The target is a group 1 truncated hemoglobin from Gammaproteobacteria: MRFLPLALAQAALLSLIACAQQPAQDASLYQDLGEQPGITRIVEGMLLNIAGDRRVVRHFEDIDIVRLRDKLVEQICVEAGGPCIYTGDSMEESHKGQQLTPSDFNALVENLQDAMDQQGIAVTAQNRLLARLAPMREQVIDR

The starting binder is a nanobody, numbered sequentially along its chain: EVQLVESGGGLVQAGGSLRLSCVASGIINDDNLLAWYRQPPGNERDWVATIFSELPREADSVKGRFTVSRDNAKNTLYLQMNSLEPEDTATYYCWDWTNRIWGQGTLVTVSS

Folding the sequences together gives this model.
Amino acid sequence: MRFLPLALAQAALLSLIACAQQPAQDASLYQDLGEQPGITRIVEGMLLNIAGDRRVVRHFEDIDIVRLRDKLVEQICVEAGGPCIYTGDSMEESHKGQQLTPSDFNALVENLQDAMDQQGIAVTAQNRLLARLAPMREQVIDR
Amino acid sequence: EVQLVESGGGLVQAGGSLRLSCVASGIINDDNLLAWYRQPPGNERDWVATIFSELPREADSVKGRFTVSRDNAKNTLYLQMNSLEPEDTATYYCWDWTNRIWGQGTLVTVSS
Repeated sequence: MRFLPLALAQAALLSLIACAQQPAQDASLYQDLGEQPGITRIVEGMLLNIAGDRRVVRHFEDIDIVRLRDKLVEQICVEAGGPCIYTGDSMEESHKGQQLTPSDFNALVENLQDAMDQQGIAVTAQNRLLARLAPMREQVIDR
Repeated sequence: EVQLVESGGGLVQAGGSLRLSCVASGIINDDNLLAWYRQPPGNERDWVATIFSELPREADSVKGRFTVSRDNAKNTLYLQMNSLEPEDTATYYCWDWTNRIWGQGTLVTVSS
């Protein structure tokens, strides 16, 4: 499409039209996870599972647990299509120097899945969330 | 600073029950990730149970026999231990992940 100097005036008109016609962001996964309270329970359950998991607990010994919970809740909310803004560091920057292995990452995914199971989240919703989180594997492990 | 003090340990026969308490000198709330660990004589310290907010988790080796809980109004973490076995003999410690402090421990001895 041609995008001319006309764009400023048409952007204002199109912005109004787009706001009126733009479909609502798909929040079905956010709802299926139990919205903000459900996502918080999932994240707290994941951290609980990590605390008892000898495979990965060493990576969490010096981390601010409350800040980690809050940032994970924001991240999952955003990925699920919820009304949240992620305010933490990039996934690459947050894991820089941690030296997570593929087996460490798999253990963290298992801890998250177990937390969702314990909250009664339907397997289809679990798989949808994991699919949206899967691209982060390269940002975490390769660093 | 905050201190954690365990109590409720002692000598008990196999099959018996004990309830351990861990009292904090400061306020604990749902932001505290609290845990029980145990150290059997001559062995390394093992994780027993953790609670975060209202979500408890017990190690597989004690699941169904031990229950972790807390009472924030009393600044207290509990471990209810049922169906005790001689292999449960250990010094039991409470740990606060959030504040990174250990209690001093309470000895549990299970006799056959």

Every structure and every effect on binding described here comes from computation rather than experiment.

The first step, L55D, replaces a leucine in the binder's CDR2 that rests against the target's Arg41, Glu44 and Leu48. Predicted binding is about the same, so the starting design remains the running best. Asp55 keeps only the Leu48 contact, while the binder's Trp97 picks up the target's Glu61. The leucine's broader packing appears dispensable.

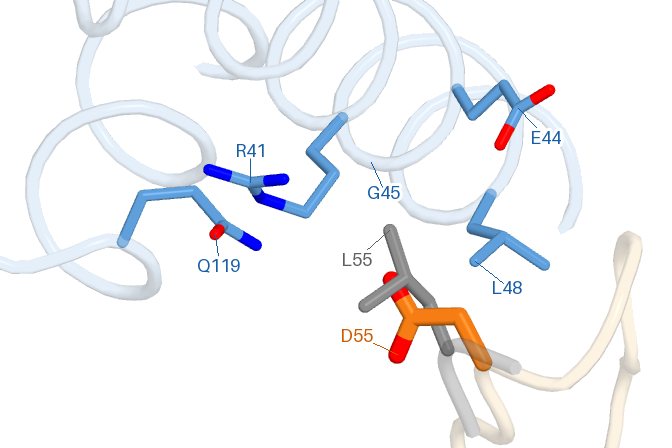
L55D near target Arg41, Glu44 and Leu48, with the old side chain gray, the new one orange and the target's residues blue. These views use one predicted model apiece and draw its polar contacts as dashes; some don't hold up in repeat predictions, and the text doesn't count them.

T98F changes a CDR3 threonine that grazes the target's Val66. The variant is predicted to bind much more weakly and is dropped. It has no reliable modelled pose, so the cause is uncertain, though the ring may be too bulky here.

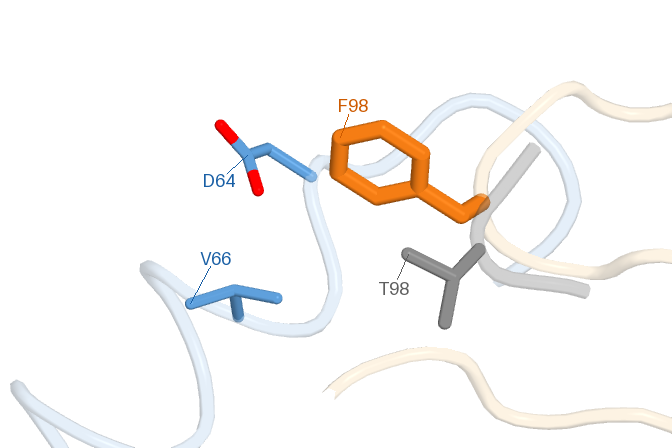
T98F with target Asp64 and Val66.

R57W replaces a CDR2 arginine that lies against the target's Leu48 and hydrogen-bonds to Asn49 and Gln118. This is predicted to destabilize the complex greatly and is not kept. The binder can no longer be placed with confidence, perhaps because a broad, rigid indole cannot fit where a flexible chain does.

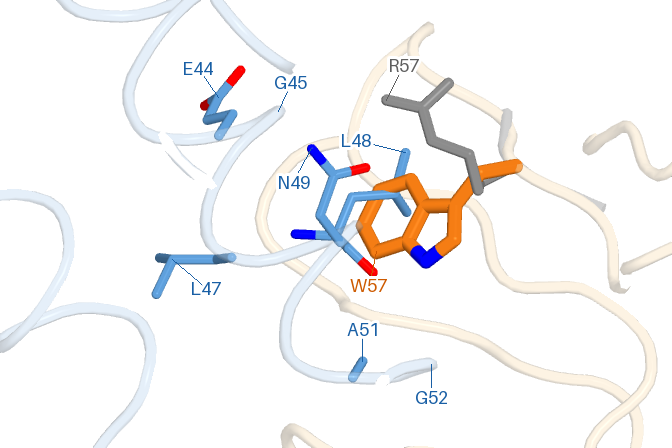
R57W overlaid on the earlier design's pose, near target Leu48 and Asn49.

P56F alters a CDR2 proline with no consistent target contact. The replacement is predicted to strengthen binding greatly, and it joins the running best. Phe56 only brushes the target's Leu48, and the binder's Trp97 gains contact with Glu61. These contacts hardly explain so large an effect; removing proline's backbone constraint may let the loop settle better.

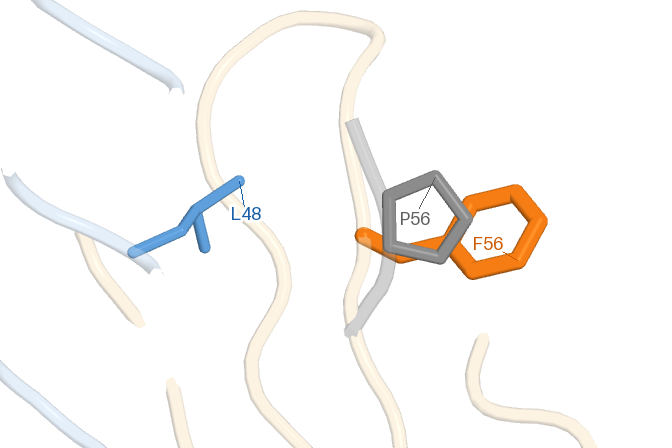
P56F with target Leu48.

Also in CDR2, E54W replaces a glutamate that lightly touches the target's Arg41. The predicted effect is strongly negative, and Glu54 stays. The tryptophan finds no lasting partner on the target. The change may sacrifice a useful attraction to Arg41 while leaving a large hydrophobic ring exposed.

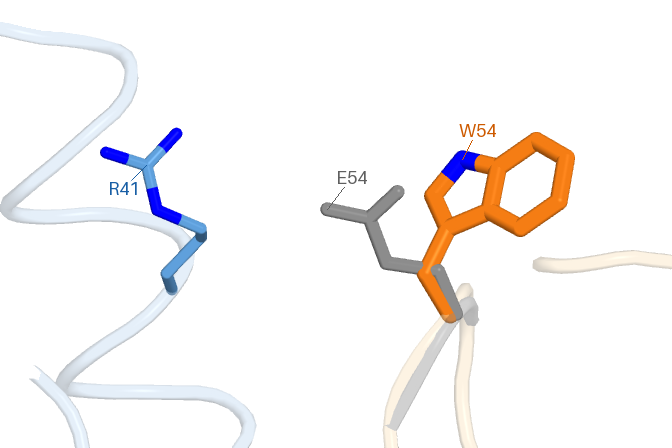
E54W with target Arg41.

L33I changes a CDR1 leucine that contacts the target's Leu47 and Ile65. It is predicted to diminish binding and is set aside. Ile33 reaches Ile65 but not Leu47. Elsewhere, the binder's Phe52 loses Ile65, Trp97 trades Glu61 for Ile65, and Thr50 gains Ala51. Branching next to the backbone probably suits this hydrophobic patch poorly.

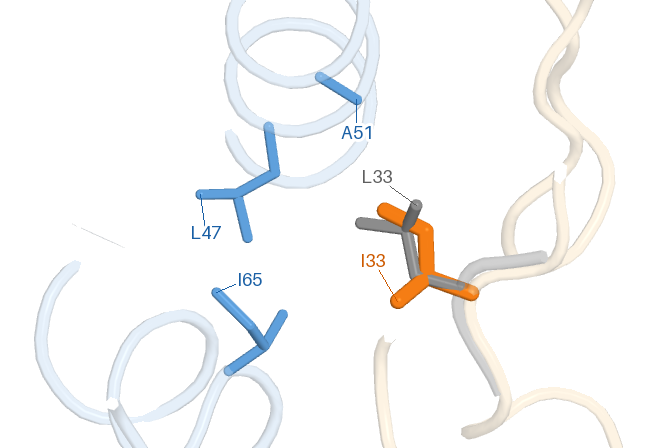
L33I with target Leu47, Ala51 and Ile65.

L55E returns to the leucine lying against the target's Arg41, Glu44 and Leu48. The predicted effect is neutral, and the running best is unchanged. Glu55 exchanges that packing for a hydrogen bond to the target's Gln119, and the binder's Thr50 gains Ala51. As with aspartate, an acidic side chain seems tolerated without offering an advantage.

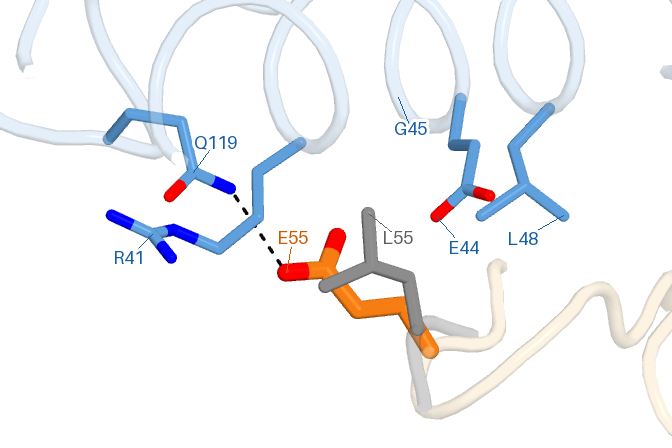
L55E with target Arg41, Glu44, Leu48 and Gln119.

R57L replaces the arginine that contacts the target's Leu48 and hydrogen-bonds to Asn49 and Gln118. The variant is predicted to bind about as tightly, so Arg57 is retained. Leu57 touches only Leu48, which the binder's Phe52 and Leu55 cease to contact. The hydrogen bonds thus appear nonessential, suggesting that tryptophan's problem is its size or shape.

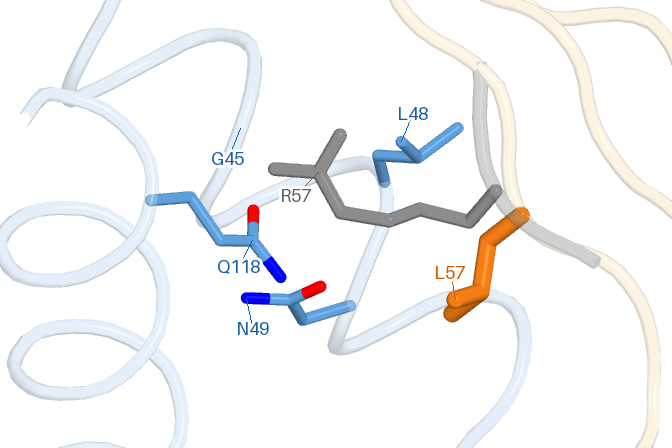
R57L with target Leu48, Asn49 and Gln118.

F52L shrinks a CDR2 residue that spans the target's Glu44, Leu47, Leu48, Ile65 and Arg69. Predicted binding hardly moves, and the replacement is not adopted. Leu52 keeps Glu44, Leu47 and Leu48. The binder's Leu33 loses Leu47 and Ser53 loses its hydrogen bond to Glu44, while Thr50 gains Ala51. A smaller hydrophobic group apparently covers enough of this helical surface.

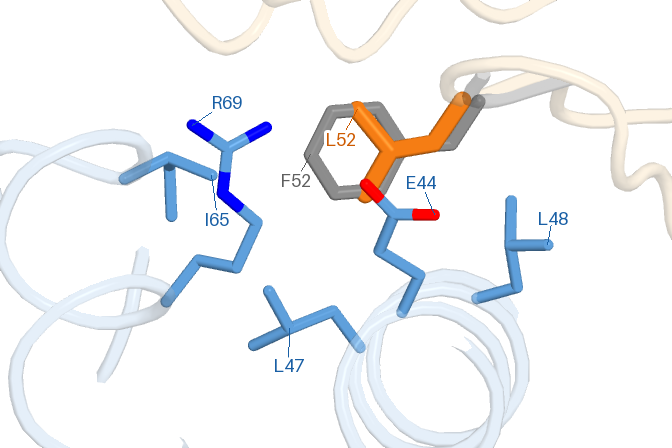
F52L with target Glu44, Leu47, Leu48, Ile65 and Arg69.

L55R puts a positive charge where leucine meets the target's Arg41, Glu44 and Leu48. It is predicted to weaken binding and is discarded. Arg55 hydrogen-bonds to the backbone of Arg41, and the binder's Thr50 gains Ala51. However, its Leu33 loses Leu47, Ser53 loses the bond to Glu44, and Trp97 loses Ala51. Since both acidic replacements are tolerated, repulsion from Arg41 is a plausible cause.

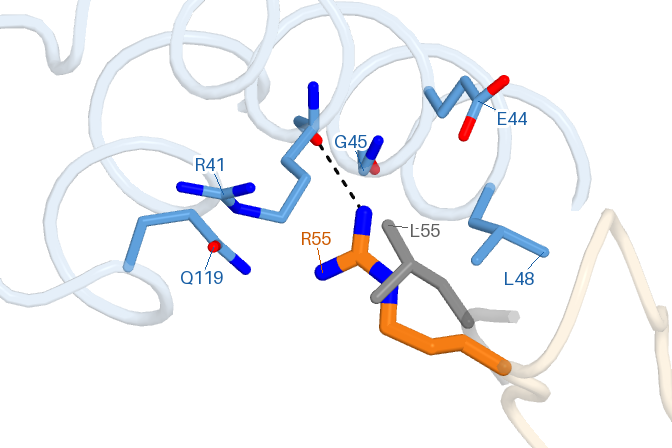
L55R with target Arg41, Glu44 and Leu48.

D31W replaces a CDR1 aspartate that sits against the target's Val66 and forms a salt bridge with Arg69. The variant is predicted to bind far more weakly, so Asp31 stays. No dependable pose emerges. Either the lost charge or the added bulk could be responsible.

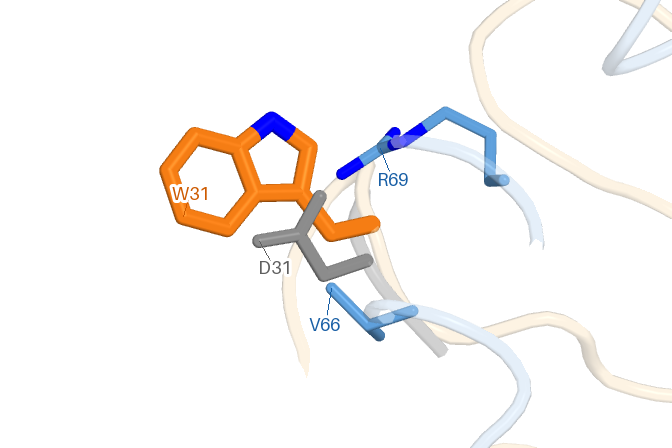
D31W with target Val66 and Arg69.

L55G removes the side chain that contacts the target's Arg41, Glu44 and Leu48. This is predicted to stabilize the complex, and the running best now carries P56F/L55G. Gly55 only skims Leu48. The binder's Arg57 gains a hydrogen bond to the backbone of the target's Gly45, and Thr50 gains Ala51, although Leu33 loses Leu47. Glycine may give the loop room or flexibility that none of the other residues tried here allows.

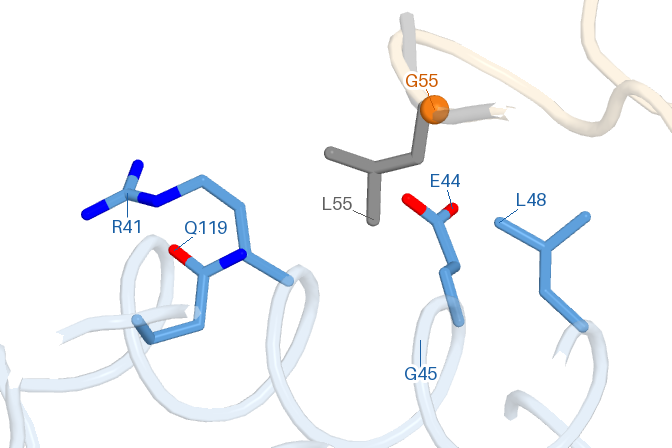
L55G with target Arg41, Glu44, Gly45 and Leu48.

L33F enlarges the CDR1 leucine, which now contacts only the target's Ile65. No appreciable change in binding is predicted, and the running best stands. Phe33 reaches Leu47, Leu48, Ala51 and Ile65, but the binder's Phe52 loses Leu47. The two rings may compete for the same surface, cancelling any benefit.

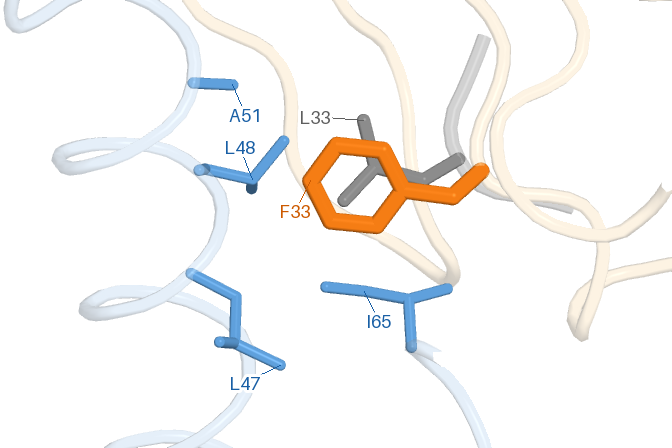
L33F with target Leu47, Leu48, Ala51 and Ile65.

R100Y replaces a CDR3 arginine that lies against the target's Asp62 and hydrogen-bonds to its backbone. It is predicted to diminish binding sharply and is not carried forward. Tyr100 still contacts Asp62, adds Glu61 and hydrogen-bonds to the backbone of Ile63. This acidic target loop probably favors a positive charge over extra contact with a neutral ring.

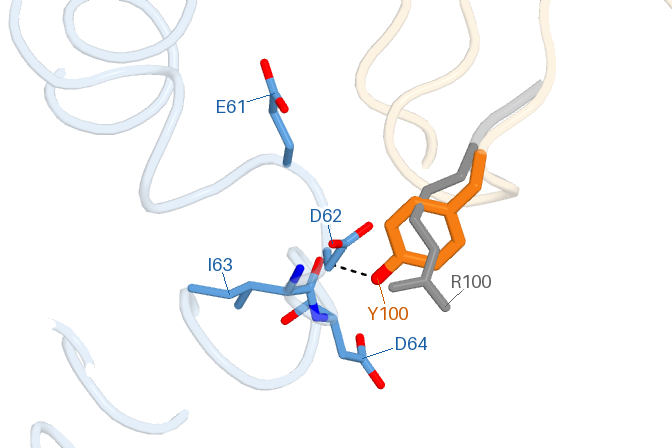
R100Y with target Glu61, Asp62, Ile63 and Asp64.

D31S changes the aspartate that touches the target's Val66 and pairs with Arg69. The predicted effect is negative, and aspartate is again retained. Ser31 makes only faint contact with either residue. Because serine adds no bulk, the result suggests that the salt bridge itself matters.

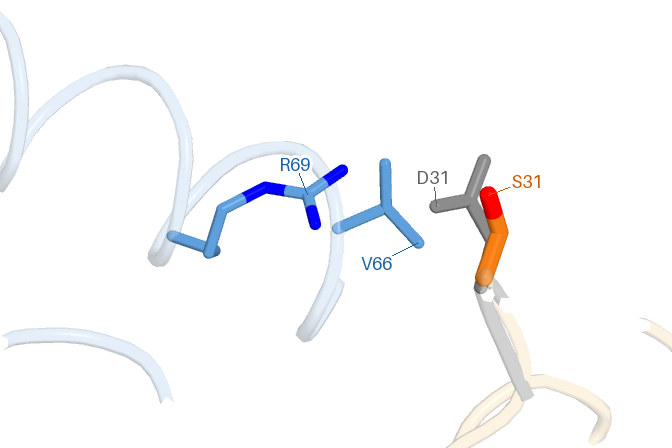
D31S with target Val66 and Arg69.

F56Y adds a hydroxyl to the CDR2 ring that brushes the target's Leu48. Predicted binding is essentially unchanged, and Phe56 stays. Tyr56 touches Leu48 just as lightly, so the hydroxyl seems neither to find a partner nor to interfere.

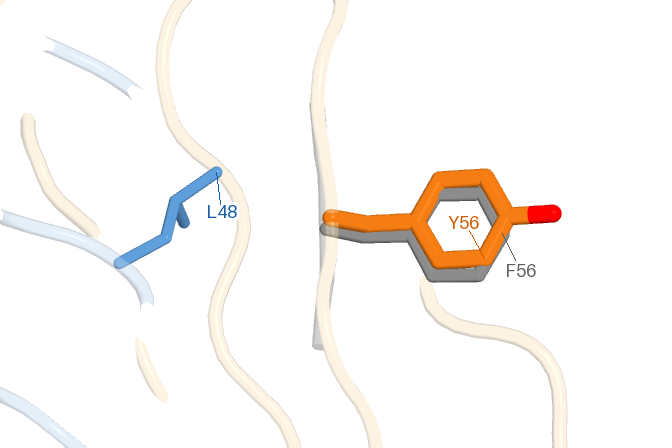
F56Y with target Leu48.

L33M replaces the CDR1 leucine in contact with the target's Ile65. The replacement is predicted to boost binding and enters the running best. Met33 keeps Ile65 and recovers Leu47. Its flexible, unbranched chain probably reaches across the patch better than leucine or isoleucine, without the crowding of phenylalanine.

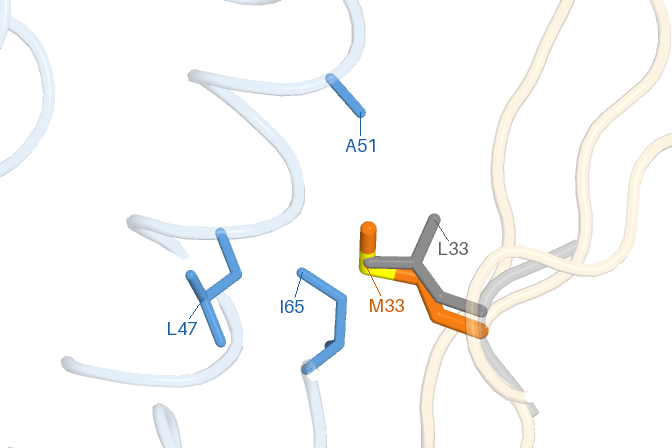
L33M with target Leu47, Ala51 and Ile65.

The best design overall carries L33M/L55G/P56F and is predicted to bind far more tightly than the start, with a confidently modelled interface: EVQLVESGGGLVQAGGSLRLSCVASGIINDDNMLAWYRQPPGNERDWVATIFSEGFREADSVKGRFTVSRDNAKNTLYLQMNSLEPEDTATYYCWDWTNRIWGQGTLVTVSS

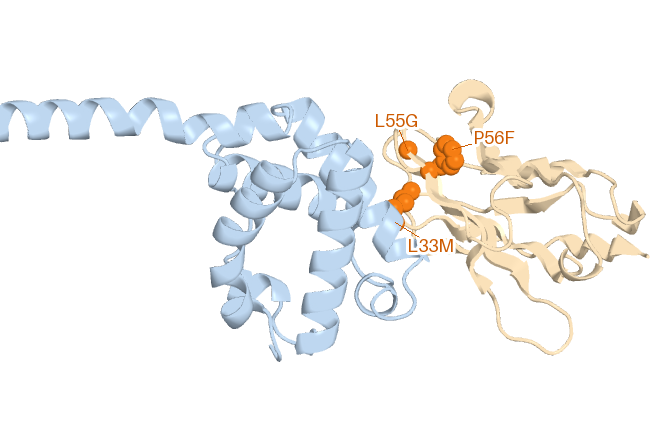
The final complex, with the target pale blue, the binder pale orange and the side chains that differ from the start as orange spheres.

Against this target, the predictions favor hydrophobic cover for the helical patch around Leu47, Leu48, Ala51 and Ile65. The binder's Met33, Thr50, Phe52 and Trp97 supply it, with Trp97 extending to Val57, Phe60 and Glu61 and the framework's Trp47 resting on Gly52. Methionine is preferred at binder position 33, while either phenylalanine or leucine serves at 52.

Around that patch, the predictions favor complementary charges: binder Asp31 opposite Arg69, Arg100 at the loop containing Asp62, and probably Glu54 near Arg41. The final model also pairs binder Asp46 with the target's Arg54 and Ser53 with Glu44, though neither binder position is tested. Within CDR2, glycine is favored at 55 and phenylalanine or tyrosine over proline at 56, while 57 accepts arginine or leucine.

The replacements to avoid, by these predictions, are isoleucine at binder position 33, arginine at 55, serine at 31, and the large aromatic residues tried at 31, 54, 57, 98 and 100. Added contact alone does not reliably improve predicted binding, especially when it displaces a neighbor or costs a complementary charge.